# Mutating a minibinder against Pseudomonas RhaR

The target was the HTH-type transcriptional activator RhaR from Pseudomonas, possibly a single domain of it: MAQLHLTVALAPASEPRKSGIGGLSPQRERRVKQLILERLGESLEVTELAQACSLSRSHFSRAFKCSTGLSPQDWIRTQRIARAKLLIQHTGLSLTQISLECGFCDQAHFCHMFTRSEGINPFAWRCQAMRELKNQRPQPTTF

The starting design was a 65-residue minibinder with three helices: MPIDEEQRRLIRQGRENFRRALPEATDAEIDELVDLYMLAEYGEFSPEDHERFLSIVRRVLERAR

In silico complex, binder last:
């Protein structure tokens, strides 16, 4: 009895039942996001993601966008760019290597998508990152 | 016509981007960085090209304070 009352009070307020076809359940959303992040450097088809959720491709795409605000392709691209920025900041890998590590089909496509996202080409972005690292020298106390 | 409008646009944008990122770079260094960027866009970017790119950037940053 008490568990039922507590569950009803919390579940309706948190609204996982509000739309049967509007969005992904929180559990499905976490699972598919984790799948994307684990396989970000690979070819990753929206159809495979939909199958992992037991949904048609069109249903999955609508539900994913409802839950995240982005299409699956746009969400994947956003994560790939974020990982590319980390690799530029922390490694000496070429942008060719970074584009492949992040799952882009070729470097020209990577450069175009990165520039669209960041407003600056990734070679120049690397220059800024290298400059920032040089400016972050350990601060020995001269006094 | 040897001129490609998209290529000219990328060169202009590249010069702006590199000048902003490396304000201490000489015009010759900026031209070299743009040439490497264009090679990556339209040609093959070898490991040697990557090392050349890094060497130019390091030289500019070591000169700057």
């Amino acid at each position: 009895m008490a568990q039922l009352h507590l569950t009803v009070a919390l579940a309706p307020a948190s609204e996982p039942r509000k739309s049967g076809i509007g969005g992904l359940s929180p559990q499905r959303e976490r699972r598919v996001k984790q799948l994307i992040l684990e396989r970000l450097g690979e070819s990753l088809e929206v159809t495979e993601l939909a199958q992992a959720c037991s949904l048609s491709r069109s249903h999955f795409s609508r539900a994913f966008k409802c839950s995240t605000g982005l299409s699956p392709q746009d969400w994947i691209r956003t994560q790939r760019i974020a990982r590319a920025k980390l690799l530029i900041q922390h490694t000496g890998l070429s942008l060719t290597q970074i584009s492949l590590e992040c799952g882009f089909c070729d470097q020209a496509h990577f450069c175009h998508m990165f520039t669209r996202s960041e407003g600056i080409n990734p070679f120049a972005w690397r220059c800024q990152a290298m400059r920032e690292l040089k400016n972050q020298r350990p601060q020995p106390t001269t006094f | 016509m040897p001129i490609d409008e998209e290529q000219r646009r990328l060169i202009r944008q590249g010069r702006e981007n590199f000048r902003r990122a490396l304000p201490e770079a000489t015009d010759a260094e900026i031209d070299e960085l743009v040439d490497l960027y264009m090679l990556a866009e339209y040609g093959e970017f070898s490991p040697e090209d990557h090392e050349r790119f890094l060497s130019i950037v390091r030289r500019v940053l070591e000169r700057a304070r």

The site centred on a target helix bearing Phe123, Ala124, Cys127 and Met130, a largely nonpolar face bordered by Arg126, Arg131 and Lys134. The binder gathered Phe18, Tyr37, Ala40, Phe45 and Phe53 around Phe123, and set Leu54, Val57 and Leu61 against Met130. Its Asn17, Glu24 and His50 supplied polar contacts. Throughout, residues numbered up to 65 are the binder's, and those above 90 are the target's.

Nothing here was measured: every structure and every effect on binding is a computed prediction.

## Glu24→Arg and Glu62→Ser

The bottom line on Glu24→Arg with Glu62→Ser was far poorer predicted binding than at the start. Glu24, in the loop after helix 1, had formed a salt bridge with the target's Arg131, while Glu62 on helix 3 only grazed Lys134. The mutant could not be placed reliably on the target. Repulsion between the arginines is a plausible cause, although the serine may have contributed.

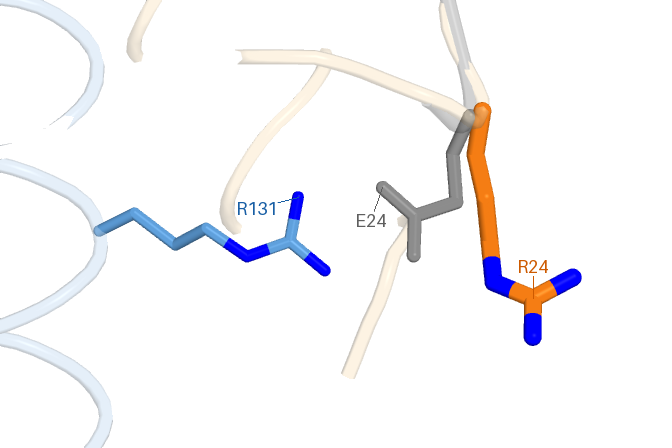
Glu24→Arg laid onto the earlier pose near target Arg131, with the old side chain gray, the new one orange and the target blue. Here and below, any dashes link polar atoms that lie close in one sampled model; a bond that most other predictions lack is treated as absent in the text.

## Glu24→Leu and Phe45→Lys

Predicted affinity after Glu24→Leu and Phe45→Lys was greatly reduced. No dependable complex emerged, so I can only reason from the old contacts. Leucine cannot form the salt bridge to Arg131, and lysine put a flexible, charged chain in the loop where Phe45 had rested against the target's Phe123.

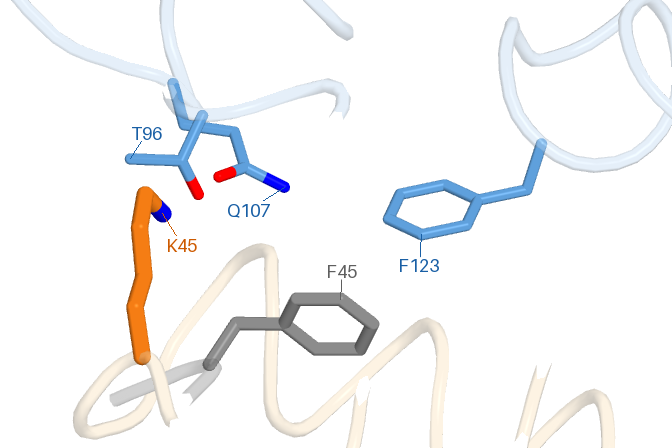
Phe45→Lys laid onto the earlier pose, with target Thr96, Gln107 and Phe123.

## Ala21→Phe and Phe45→Tyr

Judged against the working design, still the starting sequence, Ala21→Phe with Phe45→Tyr gave much weaker modelled binding. Ala21 on helix 1 had touched the target's Ala124 and Gln128. Phenylalanine kept those contacts, reached Ile120 and Cys127, and added a backbone hydrogen bond to Arg131. Tyr45 stayed against Phe123, and His50 gained contacts with Leu93 and Ser94.

However, Asn17 lost its hydrogen bonds to the target's Asn121. Perhaps the added bulk shifted helix 1 enough to trade well-aligned polar bonds for less useful packing.

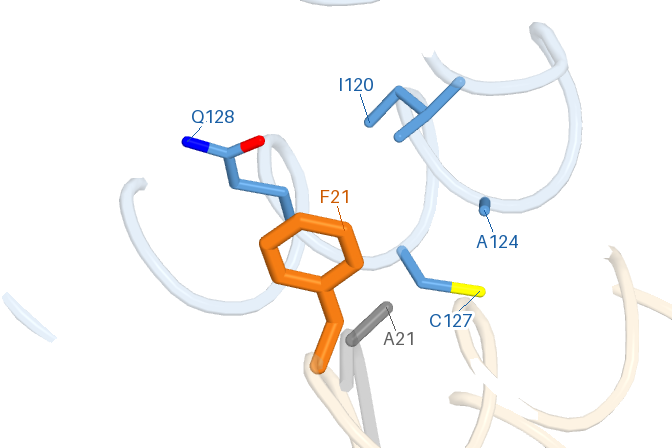
Ala21→Phe beside target Ile120, Ala124, Cys127 and Gln128.

## Phe18→Trp and Phe45→Met

With the working design as reference, computed affinity following Phe18→Trp and Phe45→Met decreased sharply. Phe18 on helix 1 had sat centrally against the target's Phe123, Ala124 and Cys127, and Phe45 had also met Phe123. The mutant's placement was uncertain. An indole may be too large for the first position, and methionine may be a poor substitute for a flat ring at the second.

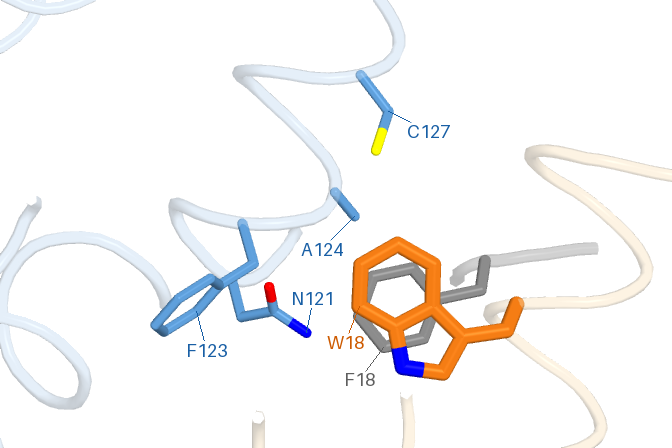
Phe18→Trp with target Asn121, Phe123, Ala124 and Cys127.

## Phe53→Leu and Leu54→Ser

With Phe53→Leu and Leu54→Ser in place, predicted binding fell steeply. These neighbours on helix 3 had covered adjoining parts of the target, Phe53 lying across Phe123, Arg126 and Cys127, and Leu54 against Met130. No convincing bound arrangement remained. Both mutations removed nonpolar bulk, which probably left that surface poorly covered.

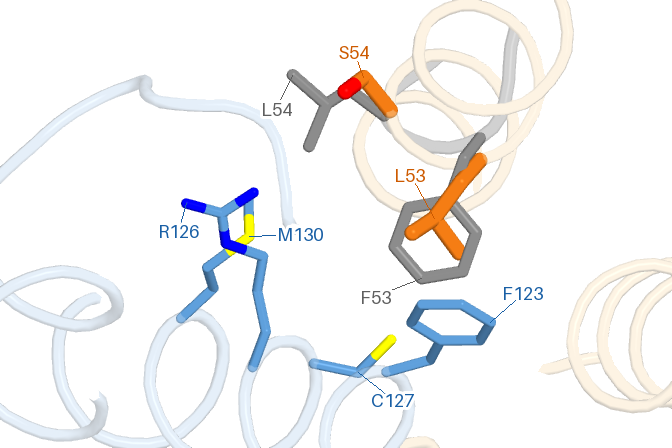
Phe53→Leu and Leu54→Ser with target Phe123, Arg126, Cys127 and Met130.

## Ala21→Val and Glu41→Arg

In the predictions, Ala21→Val with Glu41→Arg appeared to boost binding. Valine kept alanine's contacts with the target's Ala124 and Gln128, reached Cys127 and made a backbone hydrogen bond to Arg131, and this time Asn17 kept its hydrogen bonds. On helix 2, Glu41 had only brushed Ala108 and Cys111, whereas arginine settled against both. Pro23 lost its contact with Arg131.

A modest branch at 21 may fill space without crowding, and arginine's long aliphatic stem may suit those small target residues, but neither mutation was tested alone. Both were carried forward in the new working design.

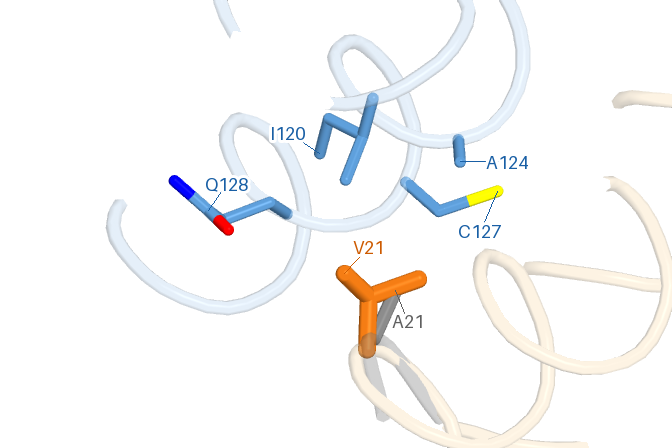
Ala21→Val beside target Ile120, Ala124, Cys127 and Gln128.

## Leu22→Glu and His50→Leu

The net result of Leu22→Glu and His50→Leu was far poorer predicted binding. Leu22, just past helix 1, had covered the target's Cys127. His50 on helix 3 had leaned on Ser94 and hydrogen-bonded to the backbone of Gly92. Without a trustworthy model of the mutant, I suspect the cost of putting a carboxylate against a nonpolar patch, the loss of histidine's hydrogen bond, or both.

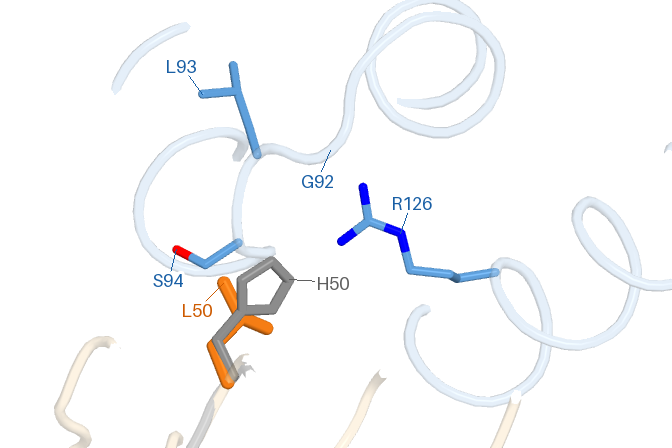
His50→Leu laid onto the earlier pose, with target Gly92, Leu93, Ser94 and Arg126.

## Val21→Leu and Leu22→Lys

Modelled affinity after Val21→Leu and Leu22→Lys was much reduced, and the binder's position became unclear. Leucine reaches further than valine and may have crowded the target's Ala124, Cys127 and Gln128. Lysine meanwhile brought a charge to the position that had covered Cys127. Charges of either sign at 22 had now fared badly, though each came with a second mutation.

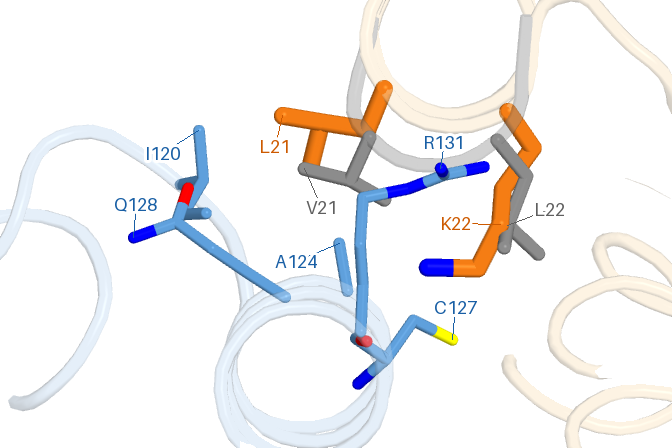
Val21→Leu and Leu22→Lys laid onto the earlier pose, with target Ile120, Ala124, Cys127, Gln128 and Arg131.

## Phe18→Tyr and Phe53→Asp

Compared with the working design, Phe18→Tyr with Phe53→Asp greatly diminished predicted binding. Both phenylalanines had pressed on the target's Phe123 and Cys127, and the mutant found no reliable pose. Aspartate is short and costly to strip of water, while tyrosine's hydroxyl would need a partner if buried. Either could have unsettled the centre of the interface.

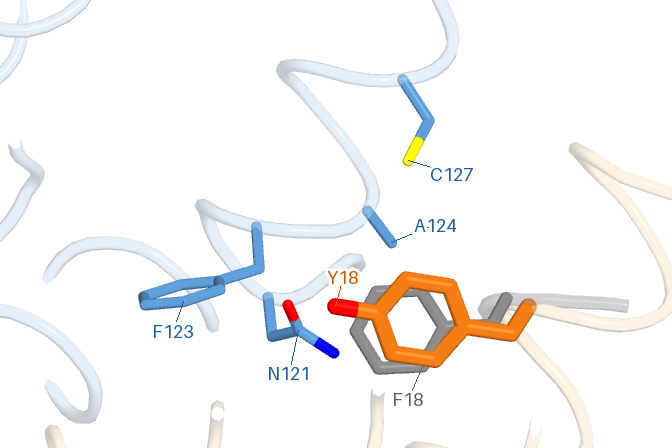
Phe18→Tyr with target Asn121, Phe123, Ala124 and Cys127.

## Val57→Asp and Leu61→Trp

Following Val57→Asp and Leu61→Trp, computed affinity dropped far below that of the working design. On successive turns of helix 3, Val57 had touched the target's Cys127 and Met130, and Leu61 had lain along Met130, Arg131 and Lys134. The new contacts could not be established. Aspartate seems ill matched to those sulfur-bearing side chains, and tryptophan may have been too broad for leucine's place.

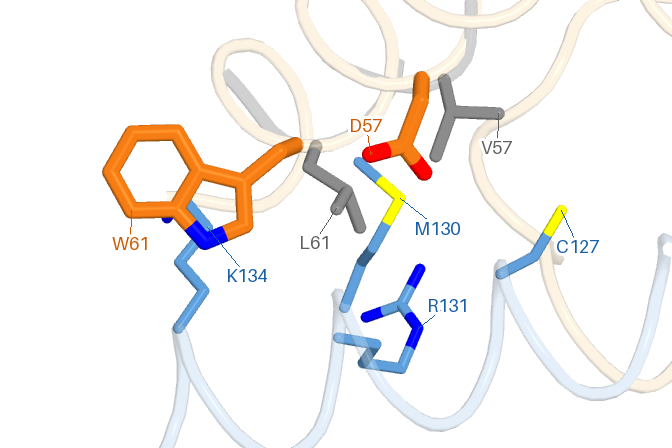
Val57→Asp and Leu61→Trp laid onto the earlier pose, with target Cys127, Met130, Arg131 and Lys134.

## Phe18→Leu and Tyr37→Ile

With Phe18→Leu and Tyr37→Ile in place, expected binding fell a long way. In the working design, Tyr37 on helix 2 contacted the target's Cys111, Asn121 and Phe123, sharing the last with Phe18. Both replacements were hydrophobic, yet no well-defined complex resulted. That suggests aromatic shape or reach matters at one or both positions.

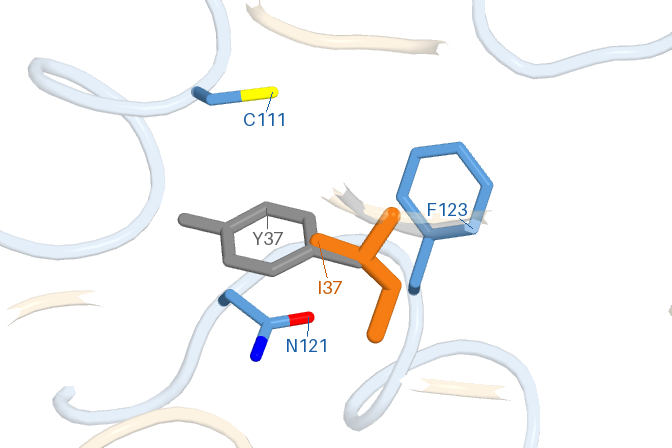
Tyr37→Ile laid onto the earlier pose, with target Cys111, Asn121 and Phe123.

## Glu24→Asp and Leu54→Tyr

By the calculations, Glu24→Asp with Leu54→Tyr appeared to compromise binding severely. Tyr54 kept leucine's contact with the target's Met130 and added packing and a hydrogen bond with Arg126. Asp24, one methylene shorter than glutamate, lost the salt bridge to Arg131 and made no persistent contact. I infer that reach matters at 24 as well as charge, though the tyrosine may have carried a cost of its own.

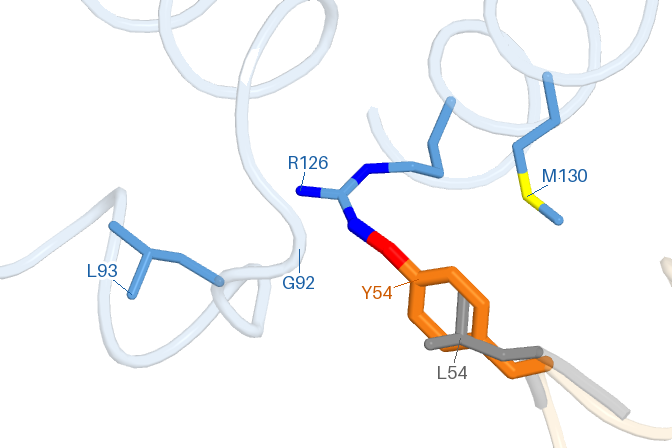
Leu54→Tyr with target Gly92, Leu93, Arg126 and Met130.

## Leu54→Val and Leu61→Ala

The upshot of Leu54→Val and Leu61→Ala was far poorer modelled binding. The leucines had flanked the target's Met130, with Leu61 extending to Arg131 and Lys134. The mutant could not be positioned with confidence. Shortening both side chains presumably uncovered the methionine and loosened the hold of helix 3.

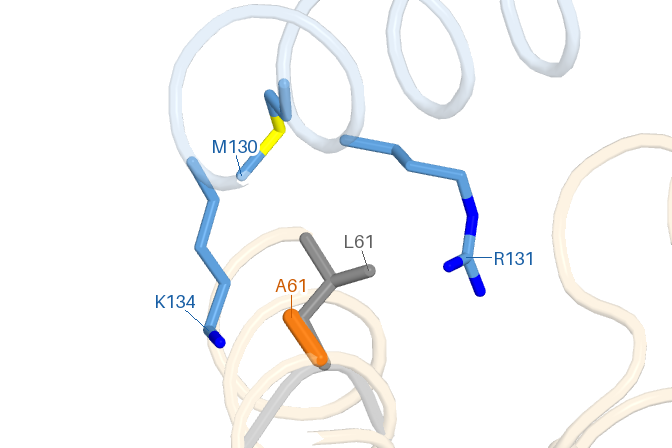
Leu61→Ala laid onto the earlier pose, with target Met130, Arg131 and Lys134.

## Phe53→Met and Leu54→Gln

Predicted affinity after Phe53→Met and Leu54→Gln was greatly reduced, again without a credible bound structure. These side chains are longer than the leucine and serine tried here earlier, but length evidently did not suffice. Methionine offers no flat face to the target's Phe123 and Arg126, and glutamine's amide is probably a poorer neighbour for Met130 than leucine was.

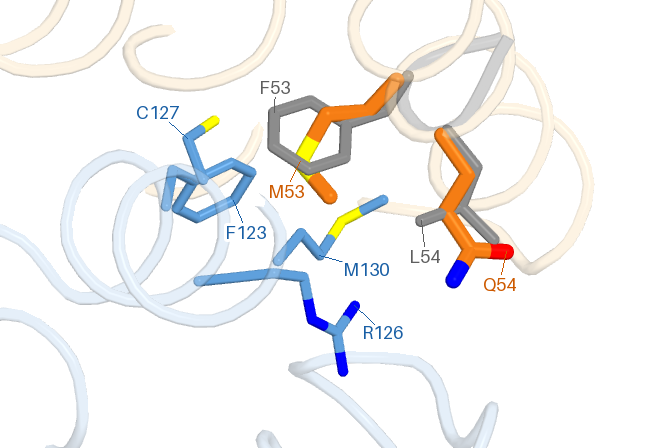
Phe53→Met and Leu54→Gln with target Phe123, Arg126, Cys127 and Met130.

## Val21→Leu and Leu61→Arg

Set against the working design, Val21→Leu with Leu61→Arg gave much weaker computed binding and an unresolved pose. Leu61 had lain against the target's Arg131 and Lys134, where another positive charge could be repelled. Leucine at 21 may again have fitted poorly by Ala124 and Gln128, but both designs containing it also introduced a charge, so its own effect stayed uncertain.

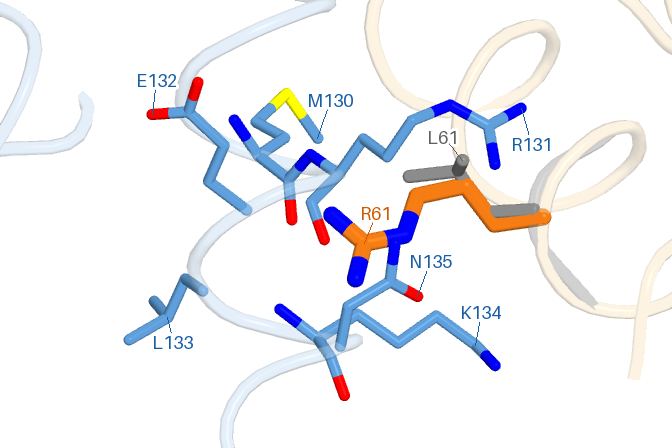
Leu61→Arg laid onto the earlier pose, with target residues Met130 through Asn135.

## Met1→Pro and Asn17→Asp

Following Met1→Pro and Asn17→Asp, predicted affinity increased relative to the working design. Residue 1 had no lasting target contact before or after. On helix 1, Asp17 did what asparagine had done, resting on the target's Ile120 and hydrogen-bonding to the backbone and side chain of Asn121. Elsewhere, Glu62 gained a salt bridge with Lys134, while Arg65 brought its like charge close to that lysine.

A carboxylate may accept those hydrogen bonds more strongly than an amide, but the contacts do not settle the cause or exclude a role for proline. Both mutations joined the working design.

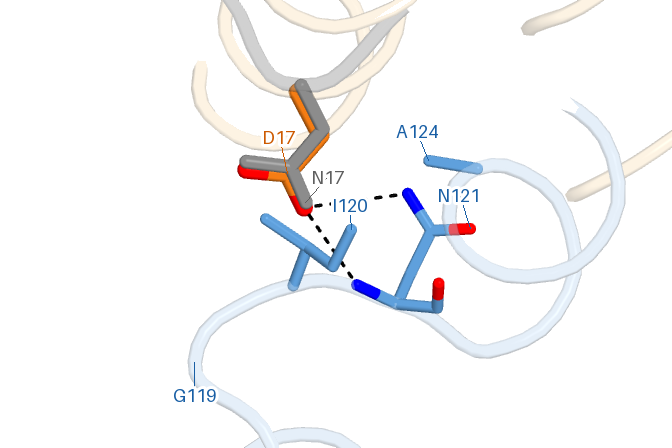
Asn17→Asp with target Gly119, Ile120, Asn121 and Ala124.

## Phe45→Tyr and Arg58→Asp

With Phe45→Tyr and Arg58→Asp in place, modelled binding fell. Tyr45 retained the contact with the target's Phe123. On helix 3, Arg58 had scarcely reached Met130, whereas aspartate formed a salt bridge with Lys134. Arg41, meanwhile, lost its contact with Ala108. A further bridge to an already paired lysine may have been worth less than that loss or the cost of the new hydroxyl, though the contacts give no clear answer. Neither mutation was kept.

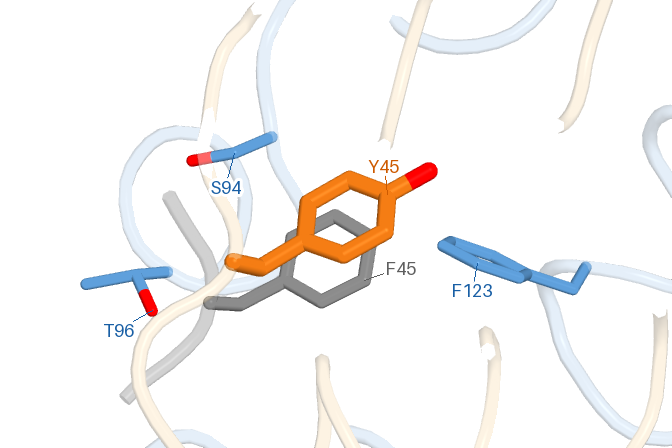
Phe45→Tyr with target Ser94, Thr96 and Phe123.

## The resulting design

The best design carried Met1→Pro, Asn17→Asp, Ala21→Val and Glu41→Arg: PPIDEEQRRLIRQGREDFRRVLPEATDAEIDELVDLYMLARYGEFSPEDHERFLSIVRRVLERAR

It was predicted to bind better than the start, and its interface was modelled with confidence. Val21 still met the target's Ala124 and Gln128, although its contact with Cys127 did not persist.

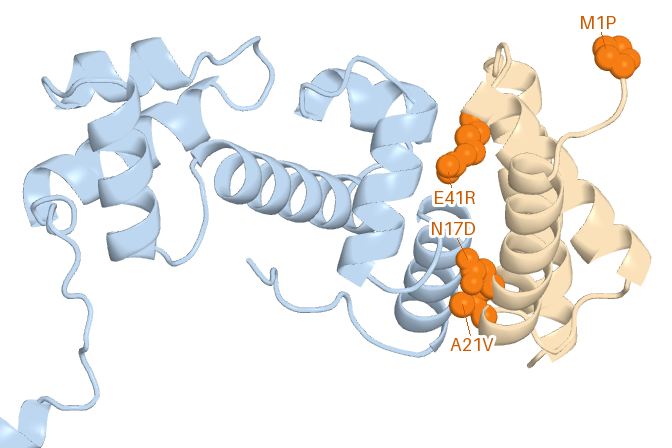
The whole final complex, with the target pale blue, the binder pale orange and the side chains that differ from the start as orange spheres.

## What this target wants from a binder

Because the mutations came in pairs, preferences at single positions remain inferences. The predictions favor an aromatic cluster of binder Phe18, Tyr37, Phe45 and Phe53 around the target's Phe123, with aliphatic Leu22, Val57, Leu54 and Leu61 covering Cys127 and Met130. Beside that core, they favor a compact valine at 21 together with an arginine at 41 that reaches Ala108 and Cys111.

At the rim, they favor polar groups of the right length: Asp17 for the target's Asn121, Glu24 for Arg131, His50 for the Gly92 backbone and Glu62 for Lys134. They argue against charges at binder positions 22, 53, 57 and 61, against shrinking or enlarging the core side chains, and against bulk at 21. Extra contacts did not improve predicted binding when the hydrogen bonds to Asn121 or the salt bridge to Arg131 were lost, so the predictions favor keeping those intact.